# Editing a minibinder against lactoylglutathione lyase

A phenylalanine sits in a loop near the end of the target chain, offering a broad, greasy ring for a binder to gather around. The target is a lactoylglutathione lyase from Pseudomonadota, and the binder is a 74-residue miniprotein. Every structure and outcome here is computed, not measured.

Target sequence: MSDMIFVNLPVANLERSKAFYSELGFENNPVFTDETAACMVLNDHFAVMLISHPRWAEFTKRPIPSKDSSEVMIAMPRENRAAVDALLDVAQKLGGTPDVNPTQDLGFMYNRSFTDIDGHIWEAFWMDMESFPGNEKTG

Starting binder: SKNYTMKEAVKLIIDFLENGNPGVSEEVKQADLAFLKEVLSEIQNRTATKEEREEKPPALFFLIKDYVARMEQQ

The two are predicted to dock like this:
């Protein structure tokens, strides 16, 4: 595997979490999926491993934090404002928490946040890259 | 919600760092100023490369998010 990042997330209900992440646009990779863990791929460089609590305990003795405790927030850009809102709709519909942190809307930047079913915080944002012009037209 | 251009937001944050009370260490302040002043120059002069426009947005997003929140809390 080339320069790919996998983020391991402990989950209480693997099948519910697989459905949640599928609705966010991740795709299950069956090669690295069984009844204890599911590989959910976003793109060529990023995936999450959803890991059942019993399997997680085989990897570390560190306790799984409570649902309302967070050490990380994972931020992903989306193509436009509507694509940001679509992820929040998934959280609302499938047992996450939409708007876990306040929305920031600056016109050129739009940032919302949510948790998955287990309380892992995601940020979804859009920035208008036409506001950051480059030199591409000068060759 | 307020409508800014990226250039306007970066200028406001630079002013906040230089003249306000951002609540960060002097080392953090100087590092963030250096990054934001480089971005501002690239926006104003249209000098950002394709690679920079791909690589800088995560840090830019973080700094804008953080400092706008700090300004709003004051």
């Amino acid at each position: 595997m080339s320069d790919m990042i996998f983020v391991n997330l402990p989950v209480a209900n693997l099948e519910r979490s697989k459905a949640f992440y599928s609705e966010l646009g991740f795709e299950n990779n069956p090669v690295f999926t069984d009844e204890t863990a599911a590989c959910m791929v976003l793109n060529d460089h990023f995936a999450v491993m959803l890991i059942s609590h019993p399997r997680w305990a085989e990897f570390t003795k560190r306790p799984i934090p409570s649902k309302d405790s967070s050490e990380v927030m994972i931020a992903m850009p989306r193509e436009n404002r509507a694509a940001v809102d679509a992820l929040l709709d998934v959280a609302q519909k499938l047992g996450g928490t939409p708007d876990v942190n306040p929305t920031q809307d600056l016109g050129f930047m739009y940032n919302r946040s949510f948790t998955d079913i287990d309380g892992h915080i995601w940020e979804a944002f859009w920035m208008d890259m036409e506001s950051f012009p480059g030199n591409e037209k000068t060759g | 919600s307020k409508n800014y251009t990226m250039k306007e937001a970066v200028k406001l944050i630079i002013d906040f760092l230089e003249n306000g009370n951002p609540g960060v260490s002097e080392e953090v302040k100087q590092a963030d100023l250096a990054f934001l002043k480089e971005v501002l120059s690239e926006i104003q002069n249209r000098t950002a490369t394709k690679e920079e426009r791909e690589e800088k947005p995560p840090a830019l997003f973080f700094l804008i998010k953080d400092y706008v929140a700090r300004m709003e809390q004051q």

That phenylalanine is the target's F132. In the starting model, it meets the binder's M6, I43, A48, R53 and K56, while the binder's third helix runs across the target's M109, F125 and M127.

Each trial edits the baseline, the best design so far. Edits always name binder residues.

## Trial 1: M6L + I43L + R53F

What does a hydrophobic substitution in each helix do?

Result: The modelled interface deteriorates sharply. All three original residues touch the target's F132, and R53 also forms a salt bridge with its E136. Phenylalanine cannot make that bridge, but the variant has no reliable placement, so blame cannot be assigned.

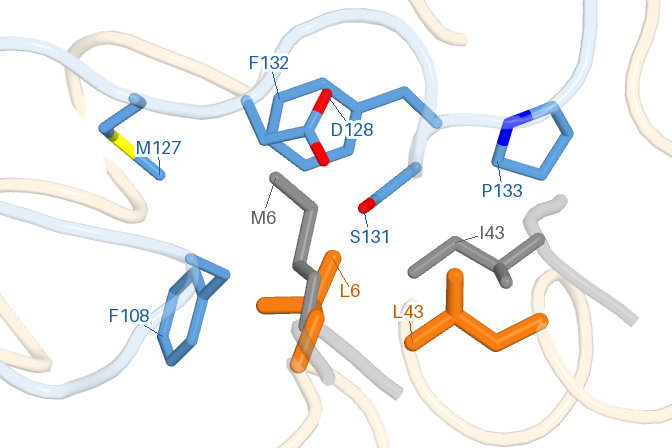
M6L and I43L near the target's F108, M127 and F132, with old side chains gray, new ones orange and target residues blue. Throughout, dashed lines are the polar contacts of just the one model drawn; the text follows the consensus of the predictions, so the two can differ.

## Trial 2: K2M + A9M

How do two methionines near the binder's start fare?

Result: The prediction is essentially unchanged. M2, in the opening loop, gains backbone hydrogen bonds to the target's D105 and G107. In helix 1, M9 reaches the target's L106 as well as F108, while the binder's K65 loses packing against the target's Q104. Neither edit is kept.

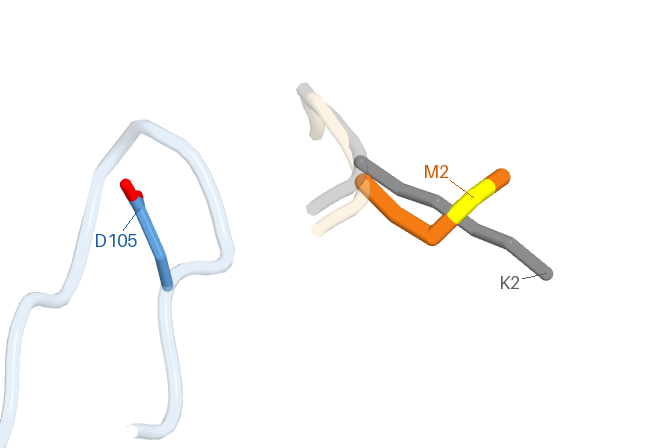
K2M beside the target's D105.

## Trial 3: I64E + V68I

What follows from a glutamate and an isoleucine in helix 3?

Result: A large predicted loss, with no dependable bound structure. In the baseline, I64 rests against the target's F108 and M109, and V68 against its L106. Burying a charge among those greasy residues is plausibly costly, though V68I may contribute.

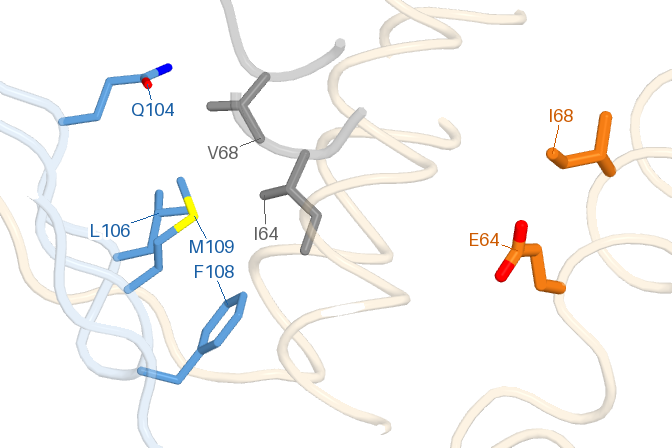
I64E and V68I laid onto the earlier design's pose, near the target's Q104, L106, F108 and M109.

## Trial 4: P57F

How does phenylalanine compare with proline in helix 3?

Result: The modelled interface improves. Proline touches only the target's M129, whereas phenylalanine also covers F125 and M127. The binder's V39 and E42 now meet the target's F132, although its K56 loses that contact. Fuller coverage of a hydrophobic patch is a likely explanation, and P57F enters the baseline.

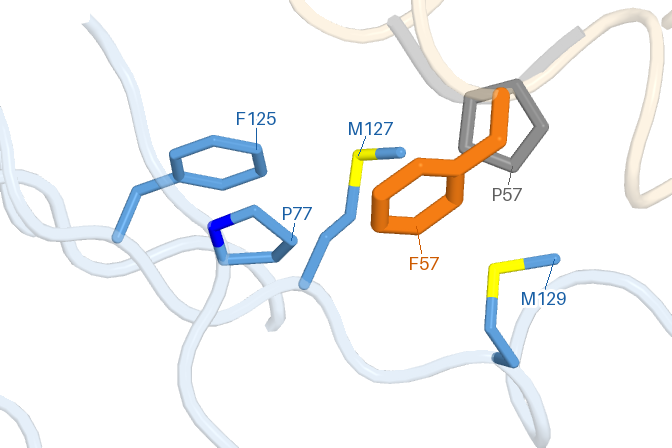
P57F among the target's P77, F125, M127 and M129.

## Trial 5: K2M

What does this methionine do alone?

Result: It is predicted to be harmless, but no help. Lysine only grazes the target's D105 to G107, while M2 makes a backbone hydrogen bond to G107. That bond brings no evident benefit, and the baseline stays.

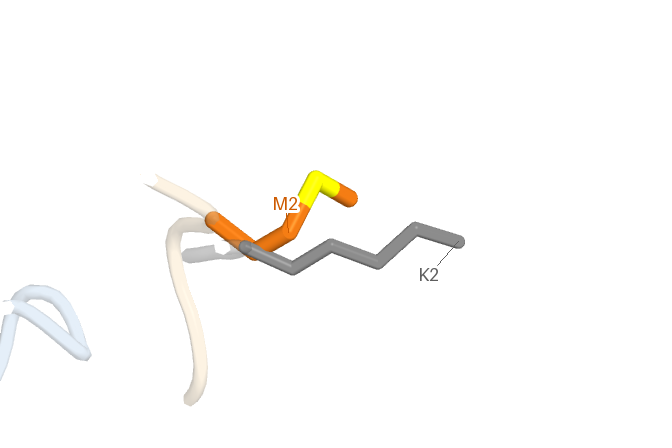
K2M, with no target residue close enough to be drawn.

## Trial 6: Y4H + V39A + A48L

What happens when two side chains shrink and another grows?

Result: The calculation strongly disfavors the set and cannot place the binder with confidence. In the baseline, Y4 lies against the target's L106 and F108, while V39 in helix 2 and A48 in the following loop touch its F132. Lost packing or crowding by leucine could each be responsible.

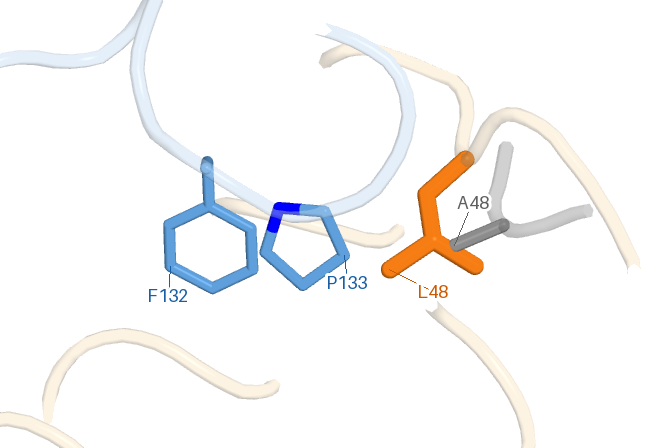
A48L next to the target's F132 and P133.

## Trial 7: A69L

Does a larger side chain late in helix 3 matter?

Result: Predicted binding holds steady. Alanine and leucine both merely brush the target's Q104, so the extra bulk seems to find little to hold. The edit is dropped.

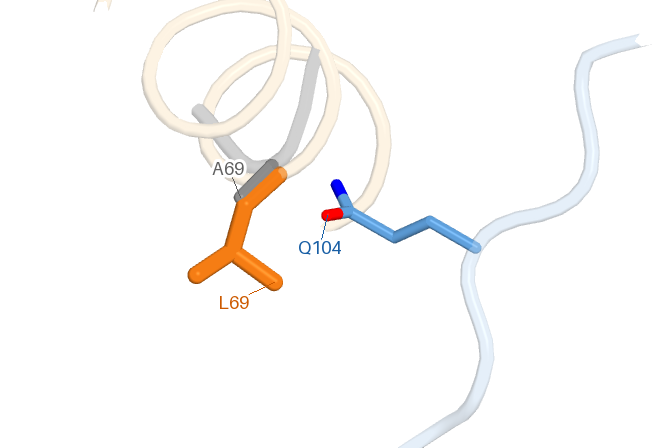
A69L near the target's Q104.

## Trial 8: R46M + R53Y

What comes of replacing two arginines?

Result: The pair is predicted to weaken binding greatly. In the loop, M46 keeps little of arginine's contact with the target's P133. Y53 touches the target's M129 and F132 but gives up P133, G134 and the E136 salt bridge. The binder's V39 and E42 also leave F132, suggesting a wider disturbance.

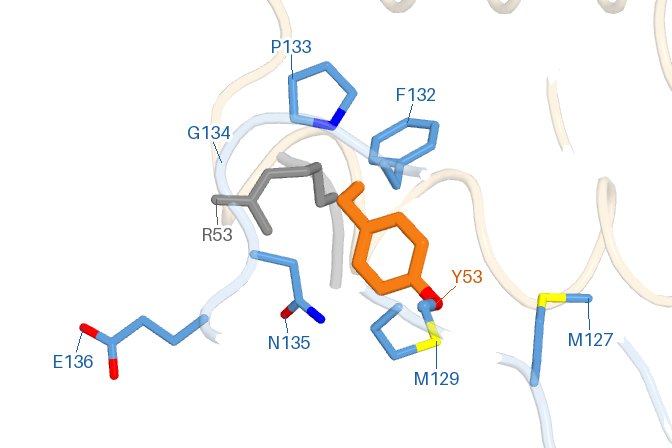
R53Y beside the target's M127, M129 and the stretch from F132 to E136.

## Trial 9: F57M

How does a flexible side chain compare with a ring?

Result: There is no appreciable predicted change. M57 trades the target's F125, M127 and M129 for its P77, and the binder's F61 picks up the target's E123. The position apparently tolerates different hydrophobic shapes, and F57 stays.

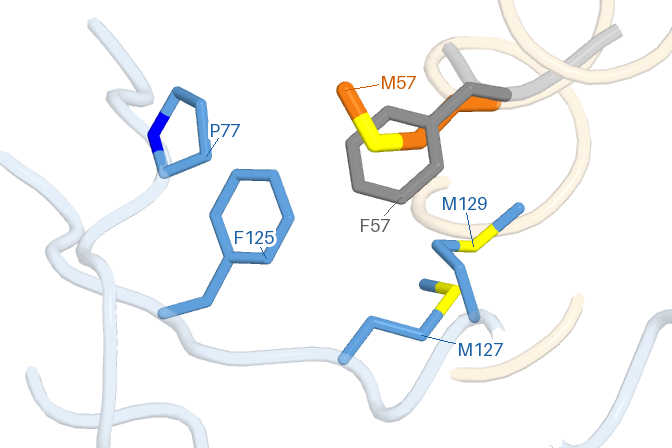
F57M among the target's P77, F125, M127 and M129.

## Trial 10: Y4F + T49V + L60I

What do three conservative swaps add up to?

Result: A predicted loss. F4 retains tyrosine's contacts with the target's L106 and F108, and I60 retains leucine's with M127 and F132. V49 loses only a faint touch on the target's N135. These contacts do not explain the decline.

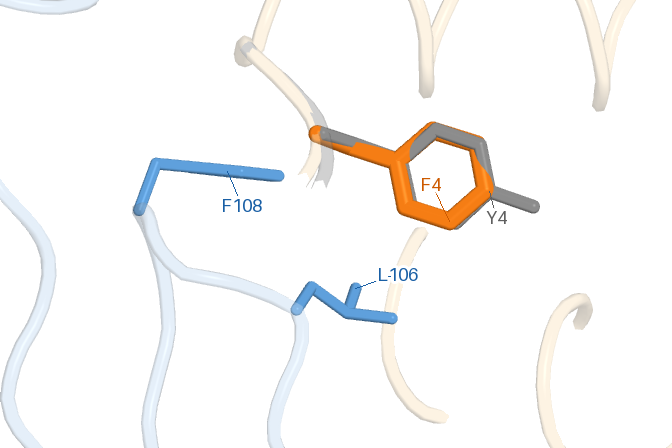
Y4F against the target's L106 and F108.

## Trial 11: E42Q + T47S

How do modest changes in helix 2 and the next loop fare?

Result: The calculation is indifferent. Q42 touches the target's F132 as glutamate does, and S47, like threonine, only skims its N135. The charge at position 42 appears dispensable, but neither edit is carried forward.

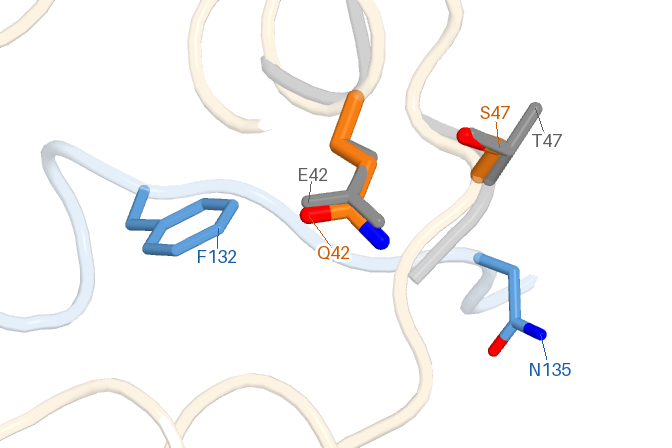
E42Q and T47S near the target's F132 and N135.

## Trial 12: R53W

What does tryptophan do in place of arginine?

Result: The modelled interface deteriorates severely. W53 still meets the target's F132 and P133, but the G134 contact and E136 salt bridge vanish. The binder's V39, E42 and I43 all lose F132. This lone edit suggests that arginine's slender reach and charge help hold the target's loop against the binder.

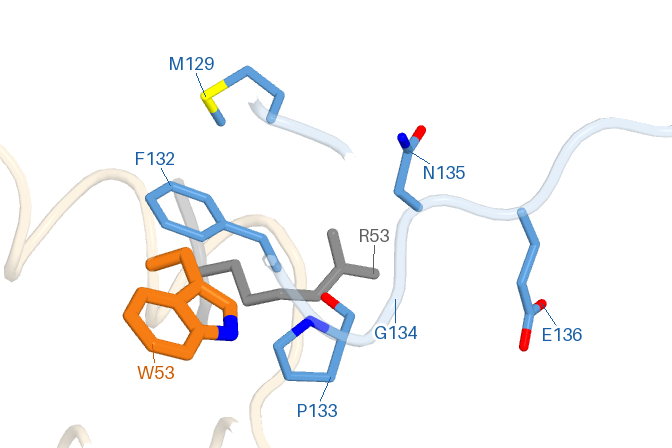
R53W beside the target's M129 and the stretch from F132 to E136.

## Trial 13: S1L + E42F + K65F

What happens when three polar residues turn hydrophobic?

Result: Together they are predicted to be very harmful. L1 remains peripheral and F42 keeps contact with the target's F132. In helix 3, F65 lies against the target's Q104 and N111, without lysine's backbone hydrogen bond to Q104 or salt bridge to E123. The binder's Y4 also loses its packing, so the cause may be spread out.

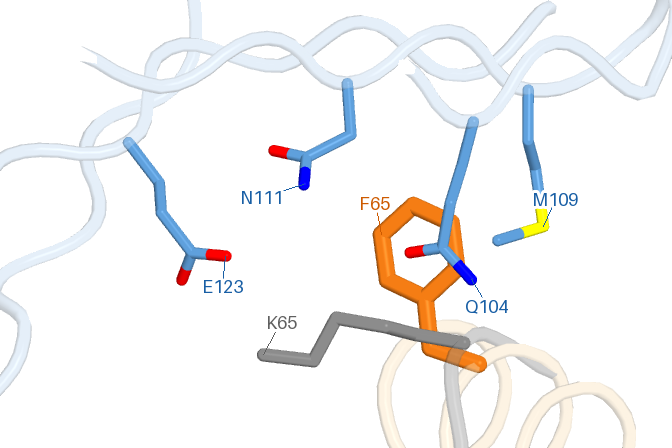
K65F near the target's Q104, M109, N111 and E123.

## Trial 14: A9M + K65S + A69R

How do one edit in helix 1 and two in helix 3 combine?

Result: A predicted gain. M9 extends alanine's contact with the target's F108 to L106. S65 gives up the E123 salt bridge but keeps the backbone hydrogen bond to the target's Q104 and adds a side-chain one. R69 only grazes Q104 and E123.

All three enter the baseline, with no single edit isolated. Evidently a design can do well without that salt bridge.

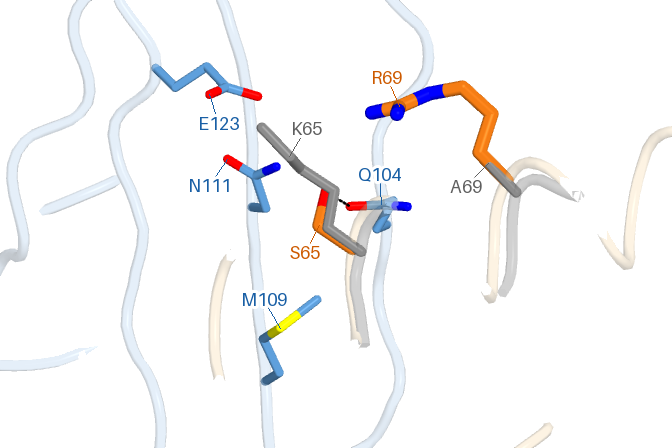
K65S and A69R near the target's Q104, M109, N111 and E123.

## Trial 15: T49W + R53S

What if the loop gains bulk while helix 3 sheds it?

Result: The calculation disfavors this heavily. W49, unlike threonine, settles against the target's M129, F132 and P133, but S53 makes no lasting contact. The new ring apparently cannot compensate for losing arginine's packing and its bridge to the target's E136.

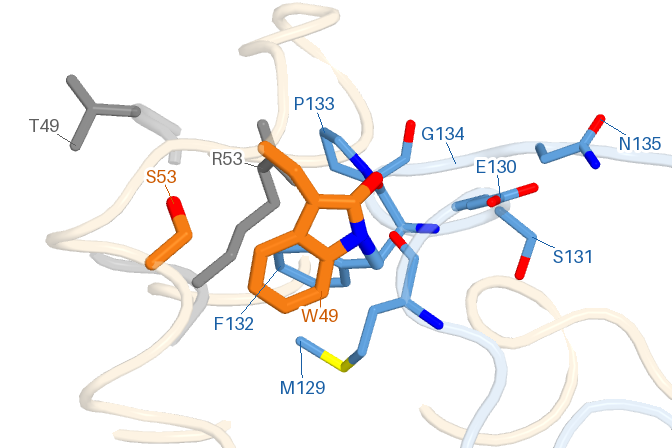
R53S and T49W along the target's M129 to N135.

## Trial 16: L60Y + R69K

How do a tyrosine and a lysine fare in helix 3?

Result: They are predicted to weaken binding. Y60 adds the target's M129 to leucine's contacts with M127 and F132, while K69 stays as marginal as arginine. The binder's R53 loses the target's P133 and G134, perhaps because the larger ring shifts that loop.

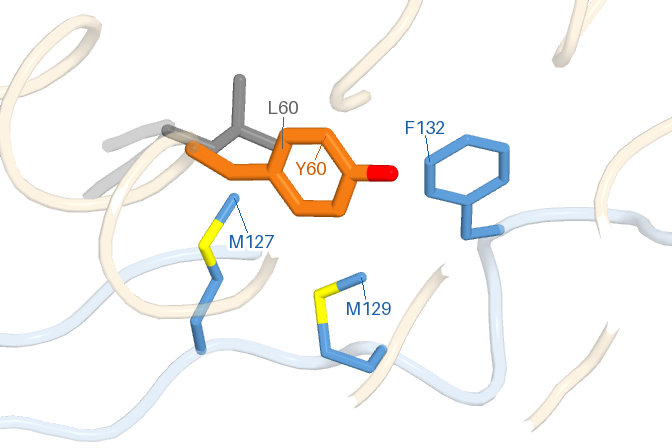
L60Y against the target's M127, M129 and F132.

## Trial 17: K2S + E42V + F61R

What follows from removing two charges and introducing another?

Result: The modelled interface deteriorates. S2 gains backbone hydrogen bonds to the target's D105 and G107, and V42 still meets its F132. In helix 3, R61 keeps phenylalanine's contacts with the target's M109, F125 and M127, adding a hydrogen bond to N111 and a salt bridge to E123. Those bonds may not repay burying a charge, though packing by the binder's Y4, A48 and L60 also thins.

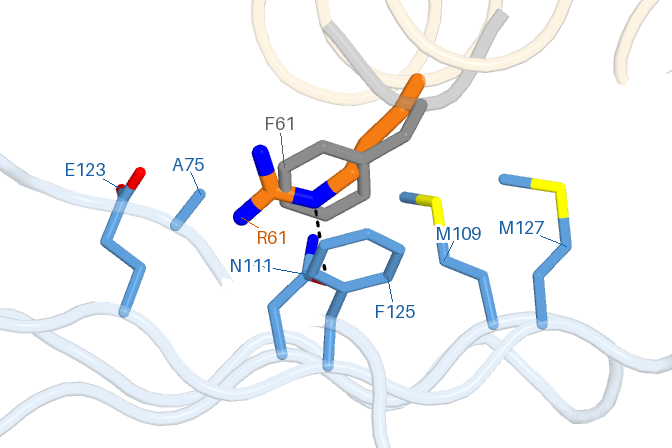
F61R among the target's A75, M109, N111, E123, F125 and M127.

## Trial 18: R46G + F57E + R69S

What do a glycine, a glutamate and a serine do together?

Result: The set is predicted to be harmful. G46 trades packing against the target's P133 for a backbone hydrogen bond to N135, and S69 hydrogen-bonds to its Q104. E57 loses the target's P77 and puts a charge against F125, M127 and M129, a plausible but unisolated cause.

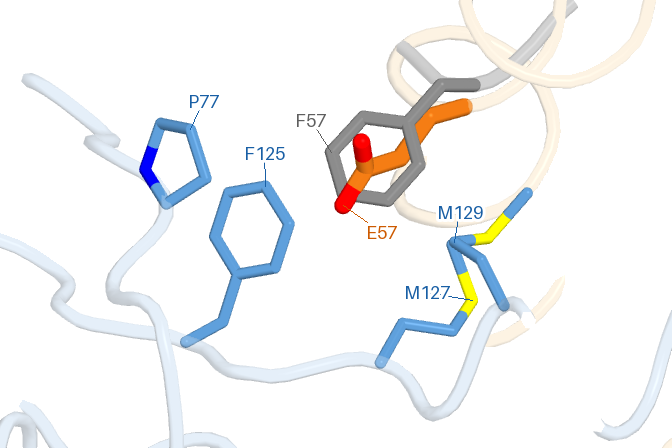
F57E among the target's P77, F125, M127 and M129.

## Trial 19: K2M + F57V

How does methionine in the opening loop pair with valine in helix 3?

Result: The calculation favors the pair. V57 keeps the target's F125 and M129 while releasing P77 and M127. M2 forms backbone hydrogen bonds with the target's D105 and G107, as the binder's Y4 now does with F108 and its R46 with N135.

A smaller hydrophobe may let the backbones settle closer. K2M alone made no difference on an earlier baseline, but neither edit is isolated on this one. Both are kept.

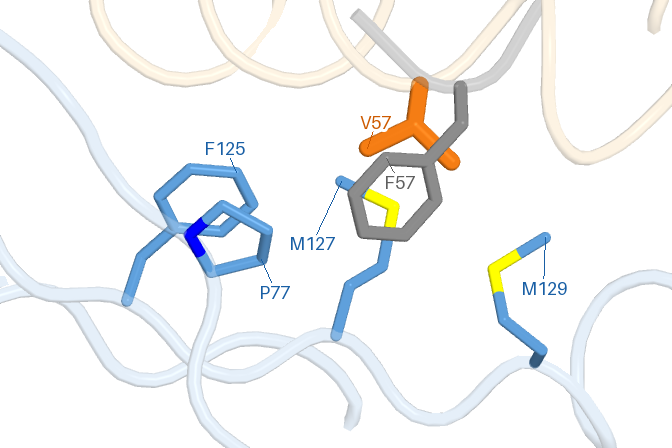
F57V among the target's P77, F125, M127 and M129.

## What this target wants

The best design comes from trial 19 and carries K2M + A9M + P57V + K65S + A69R. It shows a large predicted gain over the start, with a confidently modelled interface.

Final binder: SMNYTMKEMVKLIIDFLENGNPGVSEEVKQADLAFLKEVLSEIQNRTATKEEREEKVPALFFLISDYVRRMEQQ

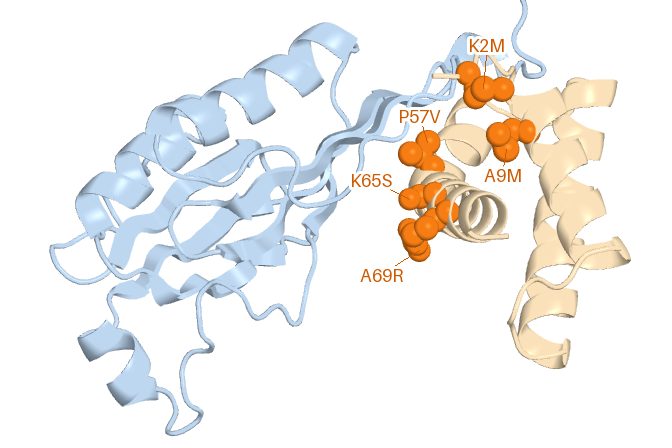
The final complex, with the target pale blue, the binder pale orange and side chains that differ from the start as orange spheres.

The predictions favor surrounding the target's F132, here with the binder's M6, V39, E42, I43, R53, K56 and L60. Arginine at position 53 has the clearest support: it lies along the target's loop and pairs with E136, and every variant replacing it shows a large predicted loss.

Across the target's M109, F125, M127 and M129, they favor hydrophobic residues at binder positions 57, 60, 61 and 64. Valine, phenylalanine and methionine all serve at 57, while designs that swap leucine 60 or put a charge at 57, 61 or 64 fare worse, always alongside other edits.

At the target's L106 and F108, the favored design uses Y4, M6, M9 and V68 for packing, with backbone hydrogen bonds from its opening loop. A small polar serine at 65 suits the target's Q104. Extra bulk or extra bonds alone are no assurance of a predicted gain, especially when they come at the cost of R53 or the hydrophobic face of helix 3.